Engineer: The target is the DUF1311 domain-containing protein from Parasedimentitalea marina: MQADSIDDRRQCIGMSANACMEASPEGFTTIGMMQCIDSEREYWDGQLNQTYKLLKDAYKPQDAELDKMESSAPRMGPALRDMQRSWIAYRDATCDFEQSQWGGGSGGGPAVLSCLLRLTAFQSIFLLQTWSGE

The starting antibody Fv, numbered sequentially along each of its heavy (HC) and light (LC) chains, is: VH: QVQLVQSGAELKKPGASVKLSCKASGYTSTYGSISWVKQATGQGLEWIGEIWPYNGITYYNEKFKGRATLTADKSTSTAYMELRSLRSEDSAVYFCARADISSLSEIWGTGTTVTVSS VL: DIQMTQSPSSLSASVGDRVTITCKASDHVDIYFAWYQQKPGQAPRLLISGASYLETGVPSRFSGSGTGKDYTLTISSLQPEDFATYYCQQGYKSPKTFGGGTKVEIK

Predicted structure:
Amino acid sequence: MQADSIDDRRQCIGMSANACMEASPEGFTTIGMMQCIDSEREYWDGQLNQTYKLLKDAYKPQDAELDKMESSAPRMGPALRDMQRSWIAYRDATCDFEQSQWGGGSGGGPAVLSCLLRLTAFQSIFLLQTWSGE
Amino acid sequence: QVQLVQSGAELKKPGASVKLSCKASGYTSTYGSISWVKQATGQGLEWIGEIWPYNGITYYNEKFKGRATLTADKSTSTAYMELRSLRSEDSAVYFCARADISSLSEIWGTGTTVTVSS
Amino acid sequence: DIQMTQSPSSLSASVGDRVTITCKASDHVDIYFAWYQQKPGQAPRLLISGASYLETGVPSRFSGSGTGKDYTLTISSLQPEDFATYYCQQGYKSPKTFGGGTKVEIK
């Protein structure tokens, strides 16, 4: 791991977006801010999806063994899926709420993407922590 | 390169409705808004409203609220503007515009002419 | 609504002249300010966004400046292809609004 603690990983959130925006004059335009923020959001989304797949694939044979034993233990795959679906709904509602604070101004675009970046990064770090056993 | 392709010219009678389309010919992010702008012959530019395809949120110029409806279909990358209860002063060219955050540019359609005559 | 007062409404200038167009917003619009160029029969073209950022492909003779409420578009050496109508626009608050336009005619 490049960053091993929760605090270290959270400190990385927004760093590449900020560096991107600072690297050129267009970084303060609405379109430029959105491109920079969306690029980092895509990075965290990729990390999230990768870790989600690792968890899903690891839980599948474990749940299958519980099925064979007719165990009453909770199944991990369905719980992972239900959690992630709820997170998606929470993310979208939260970012819609933050966008609404802009009342239709152009700042709403960077604001929505900043919210999506932050929440996606938090969730990615959470799943990575779960995967690594932290 | 993304282009915005707008639907063809419309000739309408007063009181009718018109629905204009604006389709992106390539990939676009859903996080940028799509704006609609009116320009009557020999006149300036007037912002009608915008739609955010990401979540479907719309904002309208109050002059058009109640008569204009903006919608978007993310699966076809197409935005629509419906204008109801047409009047002669609605005769204009209607443009759509969108940010393309991949190319760091704002992309405009070539406009759709709407003529309202009795 | 934020009113955008653009001046002059029209001007005539010679090739090579320095041209200045001003735009005053009725409220602070910060960086959410743009300049557009429109030639007859064409869609508007974004020249400057963020008050001062020159869009890709726009010649360097164009520049924008200003903060708060007061903004300026400058063409340092007018060229024949620059005759057009220029519009300022604020995107800070809905409804987004345009100035009345400045028609630049080449003598």
């Amino acid at each position: 791991m490049q960053a091993d603690s929760i605090d270290d990983r959270r400190q990385c959130i927004g760093m590449s977006a900020n560096a991107c925006m600072e690297a050129s004059p267009e970084g303060f335009t609405t379109i430029g801010m959105m491109q920079c923020i969306d690029s980092e959001r895509e990075y965290w989304d990729g990390q999230l999806n990768q870790t989600y797949k690792l968890l899903k694939d690891a839980y599948k044979p474990q749940d299958a063994e519980l099925d064979k034993m007719e165990s009453s233990a909770p199944r991990m795959g369905p719980a992972l899926r239900d959690m992630q679906r709820s997170w998606i709904a929470y993310r979208d509602a939260t970012c819609d709420f933050e966008q609404s604070q802009w009342g239709g101004g152009s700042g709403g675009g960077p604001a929505v993407l900043s919210c999506l970046l932050r929440l996606t990064a938090f969730q990615s770090i959470f799943l990575l922590q779960t995967w690594s056993g932290e | 390169q993304v282009q915005l392709v707008q639907s063809g010219a419309e000739l309408k009678k007063p009181g009718a409705s018109v629905k204009l389309s604006c389709k992106a010919s390539g990939y676009t992010s859903t996080y940028g808004s799509i704006s609609w702008v009116k320009q009557a012959t020999g006149q300036g530019l007037e912002w009608i409203g915008e739609i955010w395809p990401y979540n479907g949120i719309t904002y309208y110029n109050e002059k058009f609220k109640g008569r204009a409806t903006l919608t978007a279909d993310k699966s076809t990358s197409t935005a629509y503007m419906e204008l109801r209860s047409l009047r002669s002063e609605d005769s204009a060219v209607y443009f759509c515009a969108r940010a393309d955050i991949s190319s760091l540019s704002e992309i405009w359609g070539t406009g759709t002419t709407v003529t309202v005559s009795s | 609504d934020i009113q955008m007062t653009q001046s002059p409404s029209s001007l005539s200038a010679s090739v090579g002249d320095r041209v200045t167009i001003t735009c005053k917003a009725s409220d602070h619009v910060d960086i959410y300010f743009a300049w557009y160029q429109q030639k007859p029969g064409q869609a508007p073209r974004l020249l400057i966004s963020g008050a001062s950022y020159l869009e890709t492909g726009v010649p360097s003779r164009f520049s924008g400046s200003g903060t708060g409420k007061d903004y300026t578009l400058t063409i340092s050496s007018l060229q024949p292809e620059d005759f057009a109508t220029y519009y300022c626009q604020q995107g800070y608050k809905s409804p987004k609004t345009f100035g009345g336009g400045t028609k630049v005619e080449i003598k």

Analyst: Every structure and binding effect here is a computed estimate, presumably reasonable but not measured.

Engineer: What do LC Gly91Arg and LC Ser94Tyr do?

Analyst: Predicted affinity is much lower, with no reliable binding pose. In the parent sequence, LC Gly91 hydrogen-bonds through its backbone to target Ser106, and LC Ser94 rests against target Gly104. Two bulky replacements may crowd this close approach to the target's glycine-rich loop.

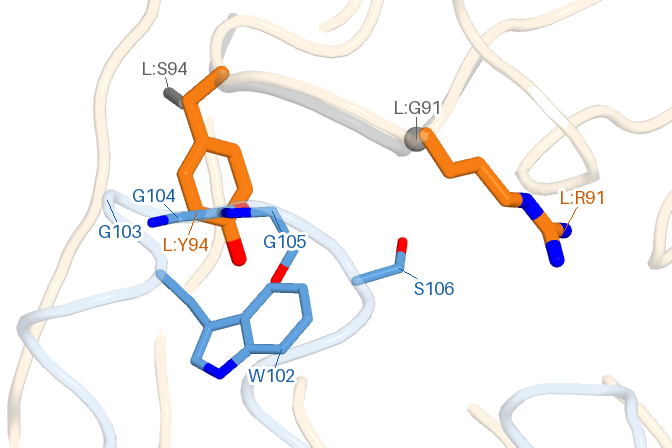
LC Ser94Tyr and Gly91Arg overlaid on the parent pose near target Trp102 to Ser106, with old side chains gray, new ones orange and target residues blue. Throughout, dashed lines are the polar contacts of just the one model drawn; a bond that most other predictions lack is treated as absent in the text.

Engineer: What about HC Tyr54Trp and Asn55Asp with LC Tyr32Asn and Gly91Asn?

Analyst: The modelled interface deteriorates sharply, leaving no dependable pose. HC Asn55 normally hydrogen-bonds to target Asp96 and Gln99, and aspartate would put like charges together. HC Tyr54's packing on target Val112 and Leu116 is also at stake, as are both LC contacts with target Ser106.

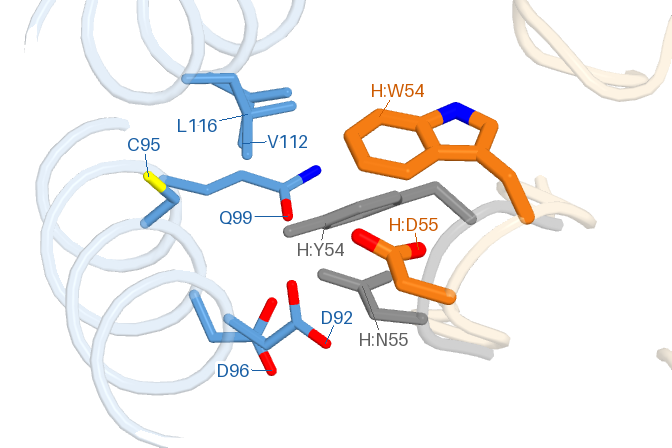
HC Tyr54Trp and Asn55Asp overlaid on the parent pose near target Asp96, Gln99, Val112 and Leu116.

Engineer: And HC Tyr54Glu with LC Glu55Leu?

Analyst: Predicted binding is improved, and this becomes the parent sequence. The contacts hardly explain why. HC position 54 gives up target Val112 and Leu116, and neither new residue touches the target consistently. Elsewhere, LC Ser49 gains target Thr29, while HC Leu104 and LC Tyr53 lose target Glu26.

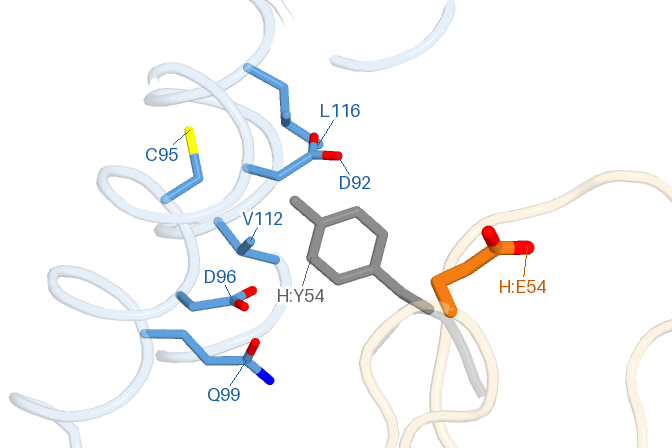
HC Tyr54Glu near target Asp96, Gln99, Val112 and Leu116.

Engineer: How do HC Tyr59Gln and Ile101Thr fare with LC Tyr53Phe and Tyr92Gln?

Analyst: This is expected to be a far weaker binder, with no trustworthy pose. HC Ile101 lies against target Ile31, Met34, Gln35 and Asp38, and smaller, polar threonine may cover that partly hydrophobic patch poorly. Removing HC Tyr59's ring from target Gly103 and Gly104 could also contribute.

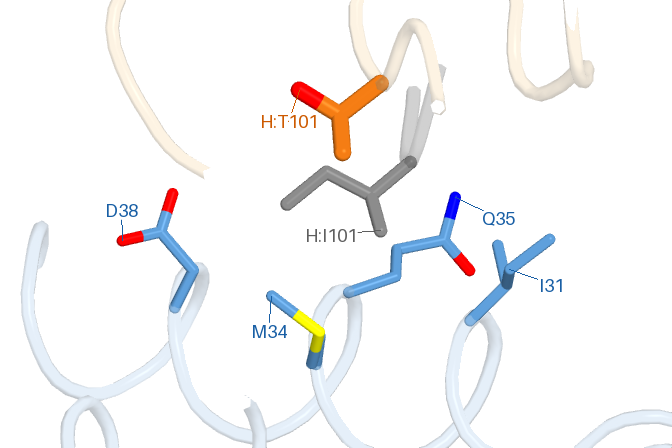
HC Ile101Thr overlaid on the parent pose near target Ile31, Met34, Gln35 and Asp38.

Engineer: What happens with HC Trp52Val, LC Tyr32Leu and LC Lys96Leu?

Analyst: Predicted binding is greatly reduced, and the placement is uncertain. HC Trp52 covers target Met34 and Gly109, while LC Tyr32 covers target Ser106 and Gly107. Glycine leaves backbone exposed for flat rings to lie on, which branched side chains probably do less well.

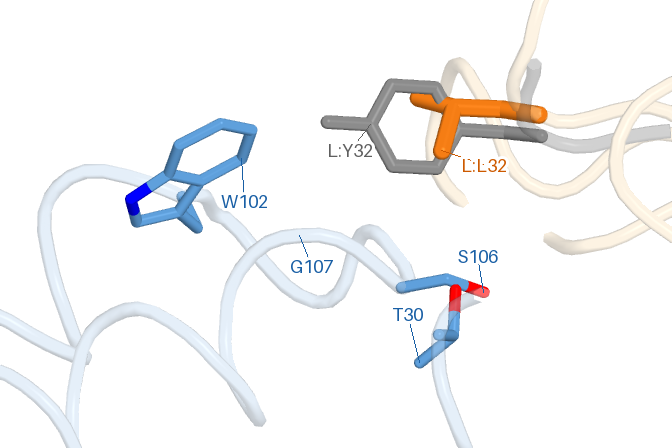
LC Tyr32Leu overlaid on the parent pose near target Thr30, Trp102, Ser106 and Gly107.

Engineer: And HC Trp52Arg with LC Tyr53Lys, Leu54Asn and Lys96Leu?

Analyst: Predicted affinity falls steeply, without a credible pose. Flexible, charged side chains replace HC Trp52 and LC Tyr53, the latter a partner of target Pro25 and Thr29. Lost ring packing is a plausible cause, although this candidate shares LC Lys96Leu with the previous one.

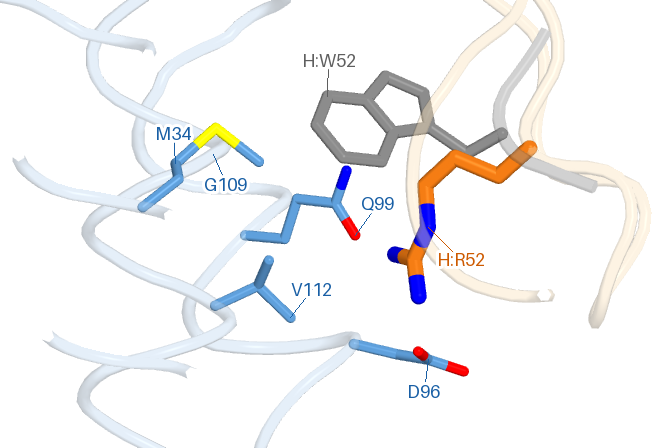
HC Trp52Arg overlaid on the parent pose near target Met34, Asp96 and Gly109.

Engineer: What comes of HC Ile57Arg with LC Thr56Gly?

Analyst: Predicted binding is essentially unchanged, so the parent sequence stays. Arginine trades isoleucine's packing on target Asp96 for a hydrogen bond to that residue's backbone, perhaps an even exchange. LC position 56 has no lasting contact either way.

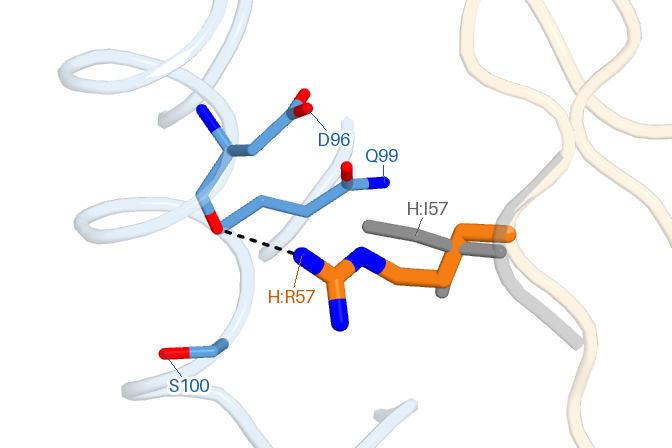
HC Ile57Arg near target Asp96, Gln99 and Ser100.

Engineer: Suppose HC Ile57Arg comes with LC Tyr92Phe instead?

Analyst: Predicted affinity stays about level, and neither edit is kept. The arginine makes the same hydrogen bond and also reaches target Ser100. LC position 92 only grazes target Gly105 and Ser106 with either ring, suggesting its hydroxyl matters little.

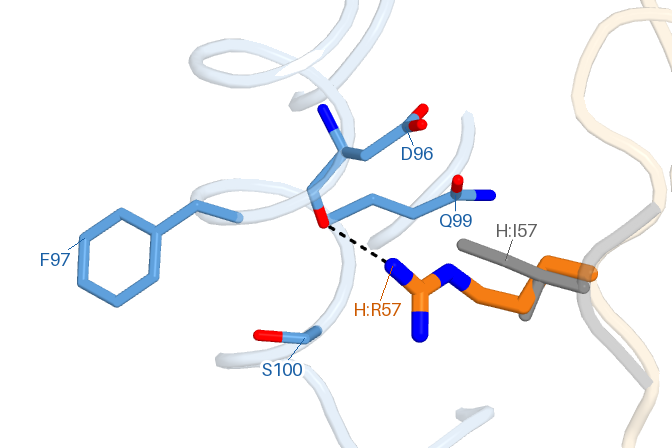
HC Ile57Arg near target Asp96, Phe97, Gln99 and Ser100.

Engineer: How about HC Asn55Arg and Leu104Met?

Analyst: The modelled interface deteriorates. Arginine forms salt bridges with target Asp92 and Asp96 but gives up asparagine's hydrogen bonds. Methionine gains target Glu26 and Gly32 while leaving Ile31, and HC Ser102 loses its backbone hydrogen bond to target Gln35. The new charge pairs apparently cannot offset those losses.

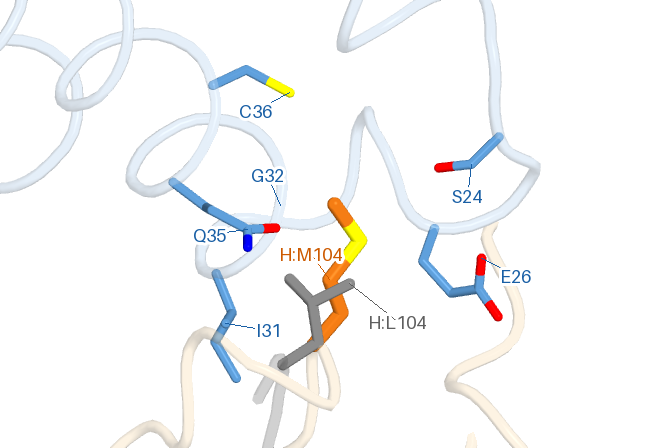
HC Leu104Met near target Glu26, Ile31, Gly32 and Gln35.

Engineer: What about HC Ser105Thr with LC Tyr32Arg and Tyr53His?

Analyst: The candidate is expected to be a weaker binder. LC Arg32 merely brushes target Ser106 and Gly107, where tyrosine sits snugly, which may explain the drop. LC His53 keeps target Thr29 but swaps Pro25 for Glu26 and Phe28. HC position 105 remains marginal.

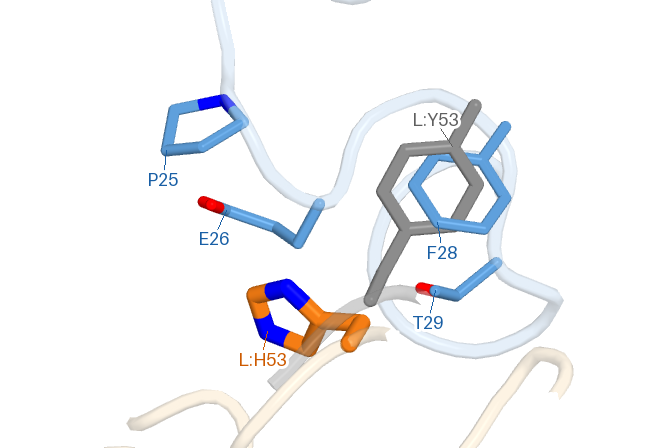
LC Tyr53His near target Pro25, Glu26, Phe28 and Thr29.

Engineer: And HC Glu50Val, Asn55Asp, Ser102Thr and Leu104Met together?

Analyst: Predicted binding is sharply reduced, with no well-defined pose. Aspartate again risks repelling target Asp96, and two residues that meet target Gln35, HC Ser102 and Leu104, change at once. The individual effects cannot be separated.

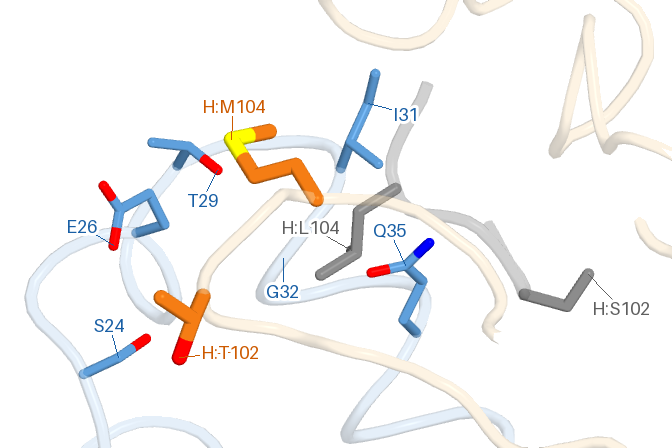
HC Leu104Met and Ser102Thr near target Glu26, Ile31, Gly32 and Gln35.

Engineer: What do HC Tyr59Lys and Leu104Tyr do?

Analyst: Predicted affinity is far lower, and no pose is convincing. Lysine removes the ring lying on target Gly103 and Gly104, while tyrosine may be too large for leucine's place against target Ile31 and Gln35.

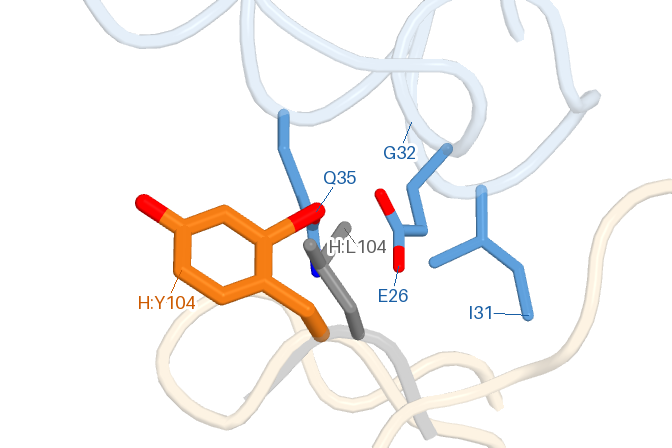
HC Leu104Tyr near target Glu26, Ile31, Gly32 and Gln35.

Engineer: How do HC Ile101Ala and Leu104Ala fare with LC Lys96Leu?

Analyst: The modelled interface deteriorates badly, and the pose is unreliable. The alanines presumably leave gaps where both original side chains meet target Ile31 and Gln35. LC Lys96, which skims target Gly104 and Ser106, is replaced too, so it cannot be ruled out.

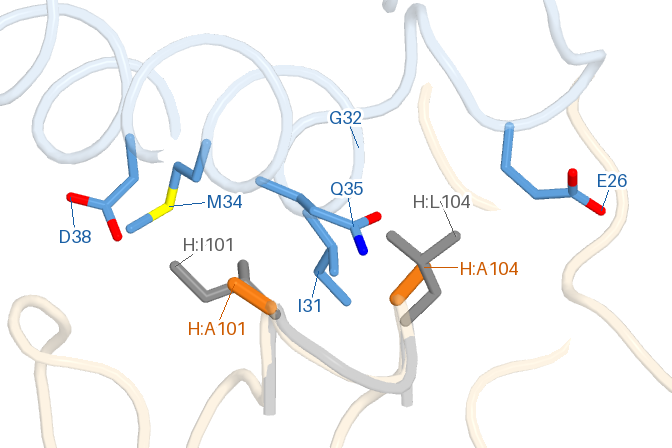
HC Ile101Ala and Leu104Ala near target Ile31, Met34, Gln35 and Asp38.

Engineer: What happens with HC Ile57Arg and Ser102Lys plus LC Gly91Gln?

Analyst: Predicted affinity is higher, and all three enter the parent sequence. HC Lys102 retains the backbone hydrogen bond to target Gln35 and adds a salt bridge to target Glu42. HC Arg57 bonds to target Asp96's backbone and lies along Gln99 and Ser100. LC Gln91 keeps the backbone pairing with target Ser106, and LC Ser94 gains one with target Gly103. HC Ile57Arg brings no gain in earlier candidates, so its companions or the combination probably matter.

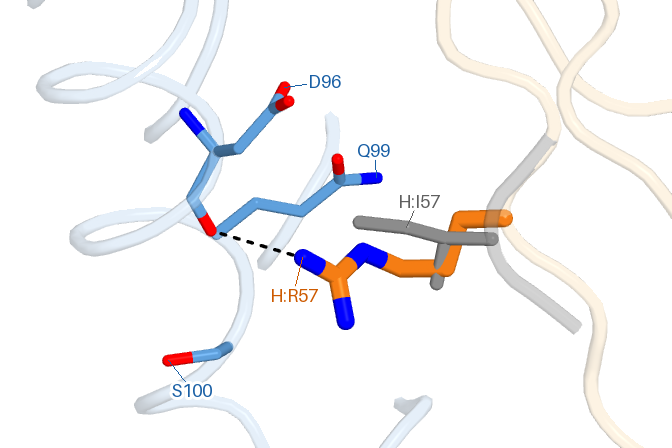
HC Ile57Arg near target Asp96, Gln99 and Ser100.

Engineer: And HC Asp100Phe and Ile101His with LC Tyr32Leu and Tyr92Arg?

Analyst: This is expected to be a much weaker binder, lacking a dependable pose. HC Asp100 and LC Tyr92 are peripheral, so likelier causes are polar histidine against target Ile31 and Met34, and the loss of LC Tyr32's ring from target Ser106 and Gly107.

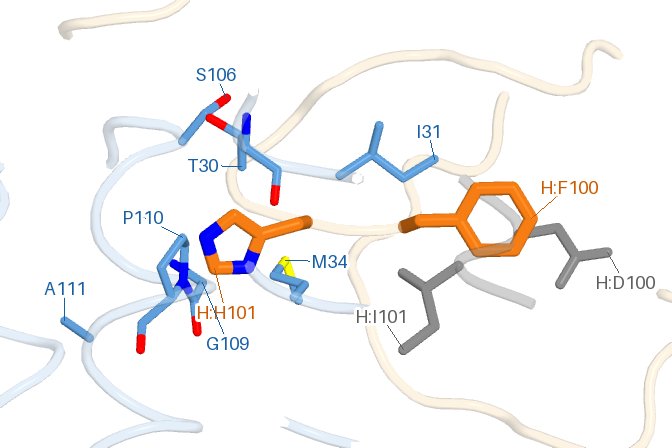
HC Ile101His and Asp100Phe overlaid on the parent pose near target Thr30, Ile31, Met34 and Ser106.

Engineer: What about HC Glu54Phe, Lys102Leu and Leu104Val with LC Thr56Gly?

Analyst: The modelled interface improves, making this the parent sequence. HC Phe54 restores hydrophobic contact with target Val112. Compact HC Val104 keeps target Glu26, Ile31 and Gln35 and adds Gly32. HC Leu102 gives up the salt bridge but preserves the backbone hydrogen bond, and LC Gly56 stays clear of the target. Better nonpolar fit may be responsible, though no edit is isolated.

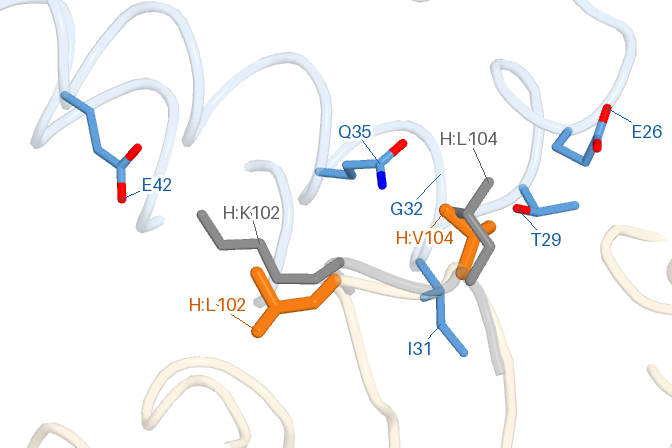
HC Leu104Val and Lys102Leu near target Ile31, Gly32, Gln35 and Glu42.

Engineer: What comes of HC Ile34Val and Leu102Lys with LC Ile31His?

Analyst: Predicted binding is about the same, so the parent sequence stands. HC Lys102 forms salt bridges with target Asp38 and Glu42, but HC positions 101 and 102 both lose their backbone hydrogen bonds to target Gln35, perhaps cancelling the benefit. The other two edited positions make no persistent contact.

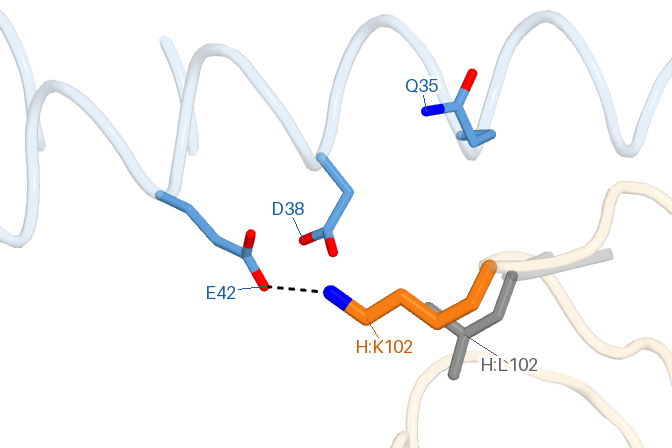
HC Leu102Lys near target Gln35, Asp38 and Glu42.

Engineer: Which design is best overall?

Analyst: The one carrying HC Tyr54Phe, Ile57Arg, Ser102Leu and Leu104Val with LC Glu55Leu, Thr56Gly and Gly91Gln. Its predicted affinity is far higher than the starting design's, and its modelled interface is confident.

Its sequence is: VH: QVQLVQSGAELKKPGASVKLSCKASGYTSTYGSISWVKQATGQGLEWIGEIWPFNGRTYYNEKFKGRATLTADKSTSTAYMELRSLRSEDSAVYFCARADILSVSEIWGTGTTVTVSS VL: DIQMTQSPSSLSASVGDRVTITCKASDHVDIYFAWYQQKPGQAPRLLISGASYLLGGVPSRFSGSGTGKDYTLTISSLQPEDFATYYCQQQYKSPKTFGGGTKVEIK

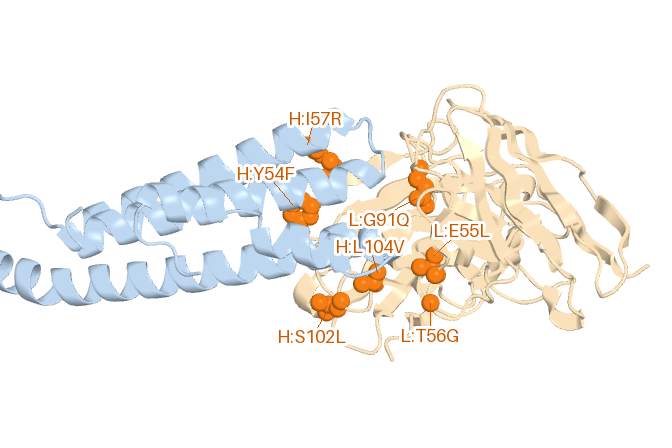
The final complex, with the target pale blue, the binder pale orange and side chains that differ from the start as orange spheres.

Engineer: What does this target want from a binder?

Analyst: The predictions favor aliphatic side chains at HC Ile101 and Val104 against the helix bearing target Ile31, with backbone hydrogen bonds to target Gln35. HC position 102 accepts leucine or lysine. They favor rings at HC Trp52, HC Tyr59 and LC Tyr32 over target Gly109, Gly104 and Gly107, while LC Gln91 and Ser94 pair with the backbone of target Ser106 and Gly103.

Target Asp96 and Gln99 suit hydrogen-bond donors, here HC Asn55 and Arg57. Further rings cover the flanks: LC Tyr53 on target Phe28 and Thr29, HC Phe54 on target Val112, and the unedited HC Tyr31 on target Leu113 and Leu116.

The predictions disfavor aspartate at HC position 55, small or polar residues at HC position 101, losing the rings over the glycines, and trading existing hydrogen bonds and packing for salt bridges. Because every candidate combines edits, these preferences are inferences from the overall pattern.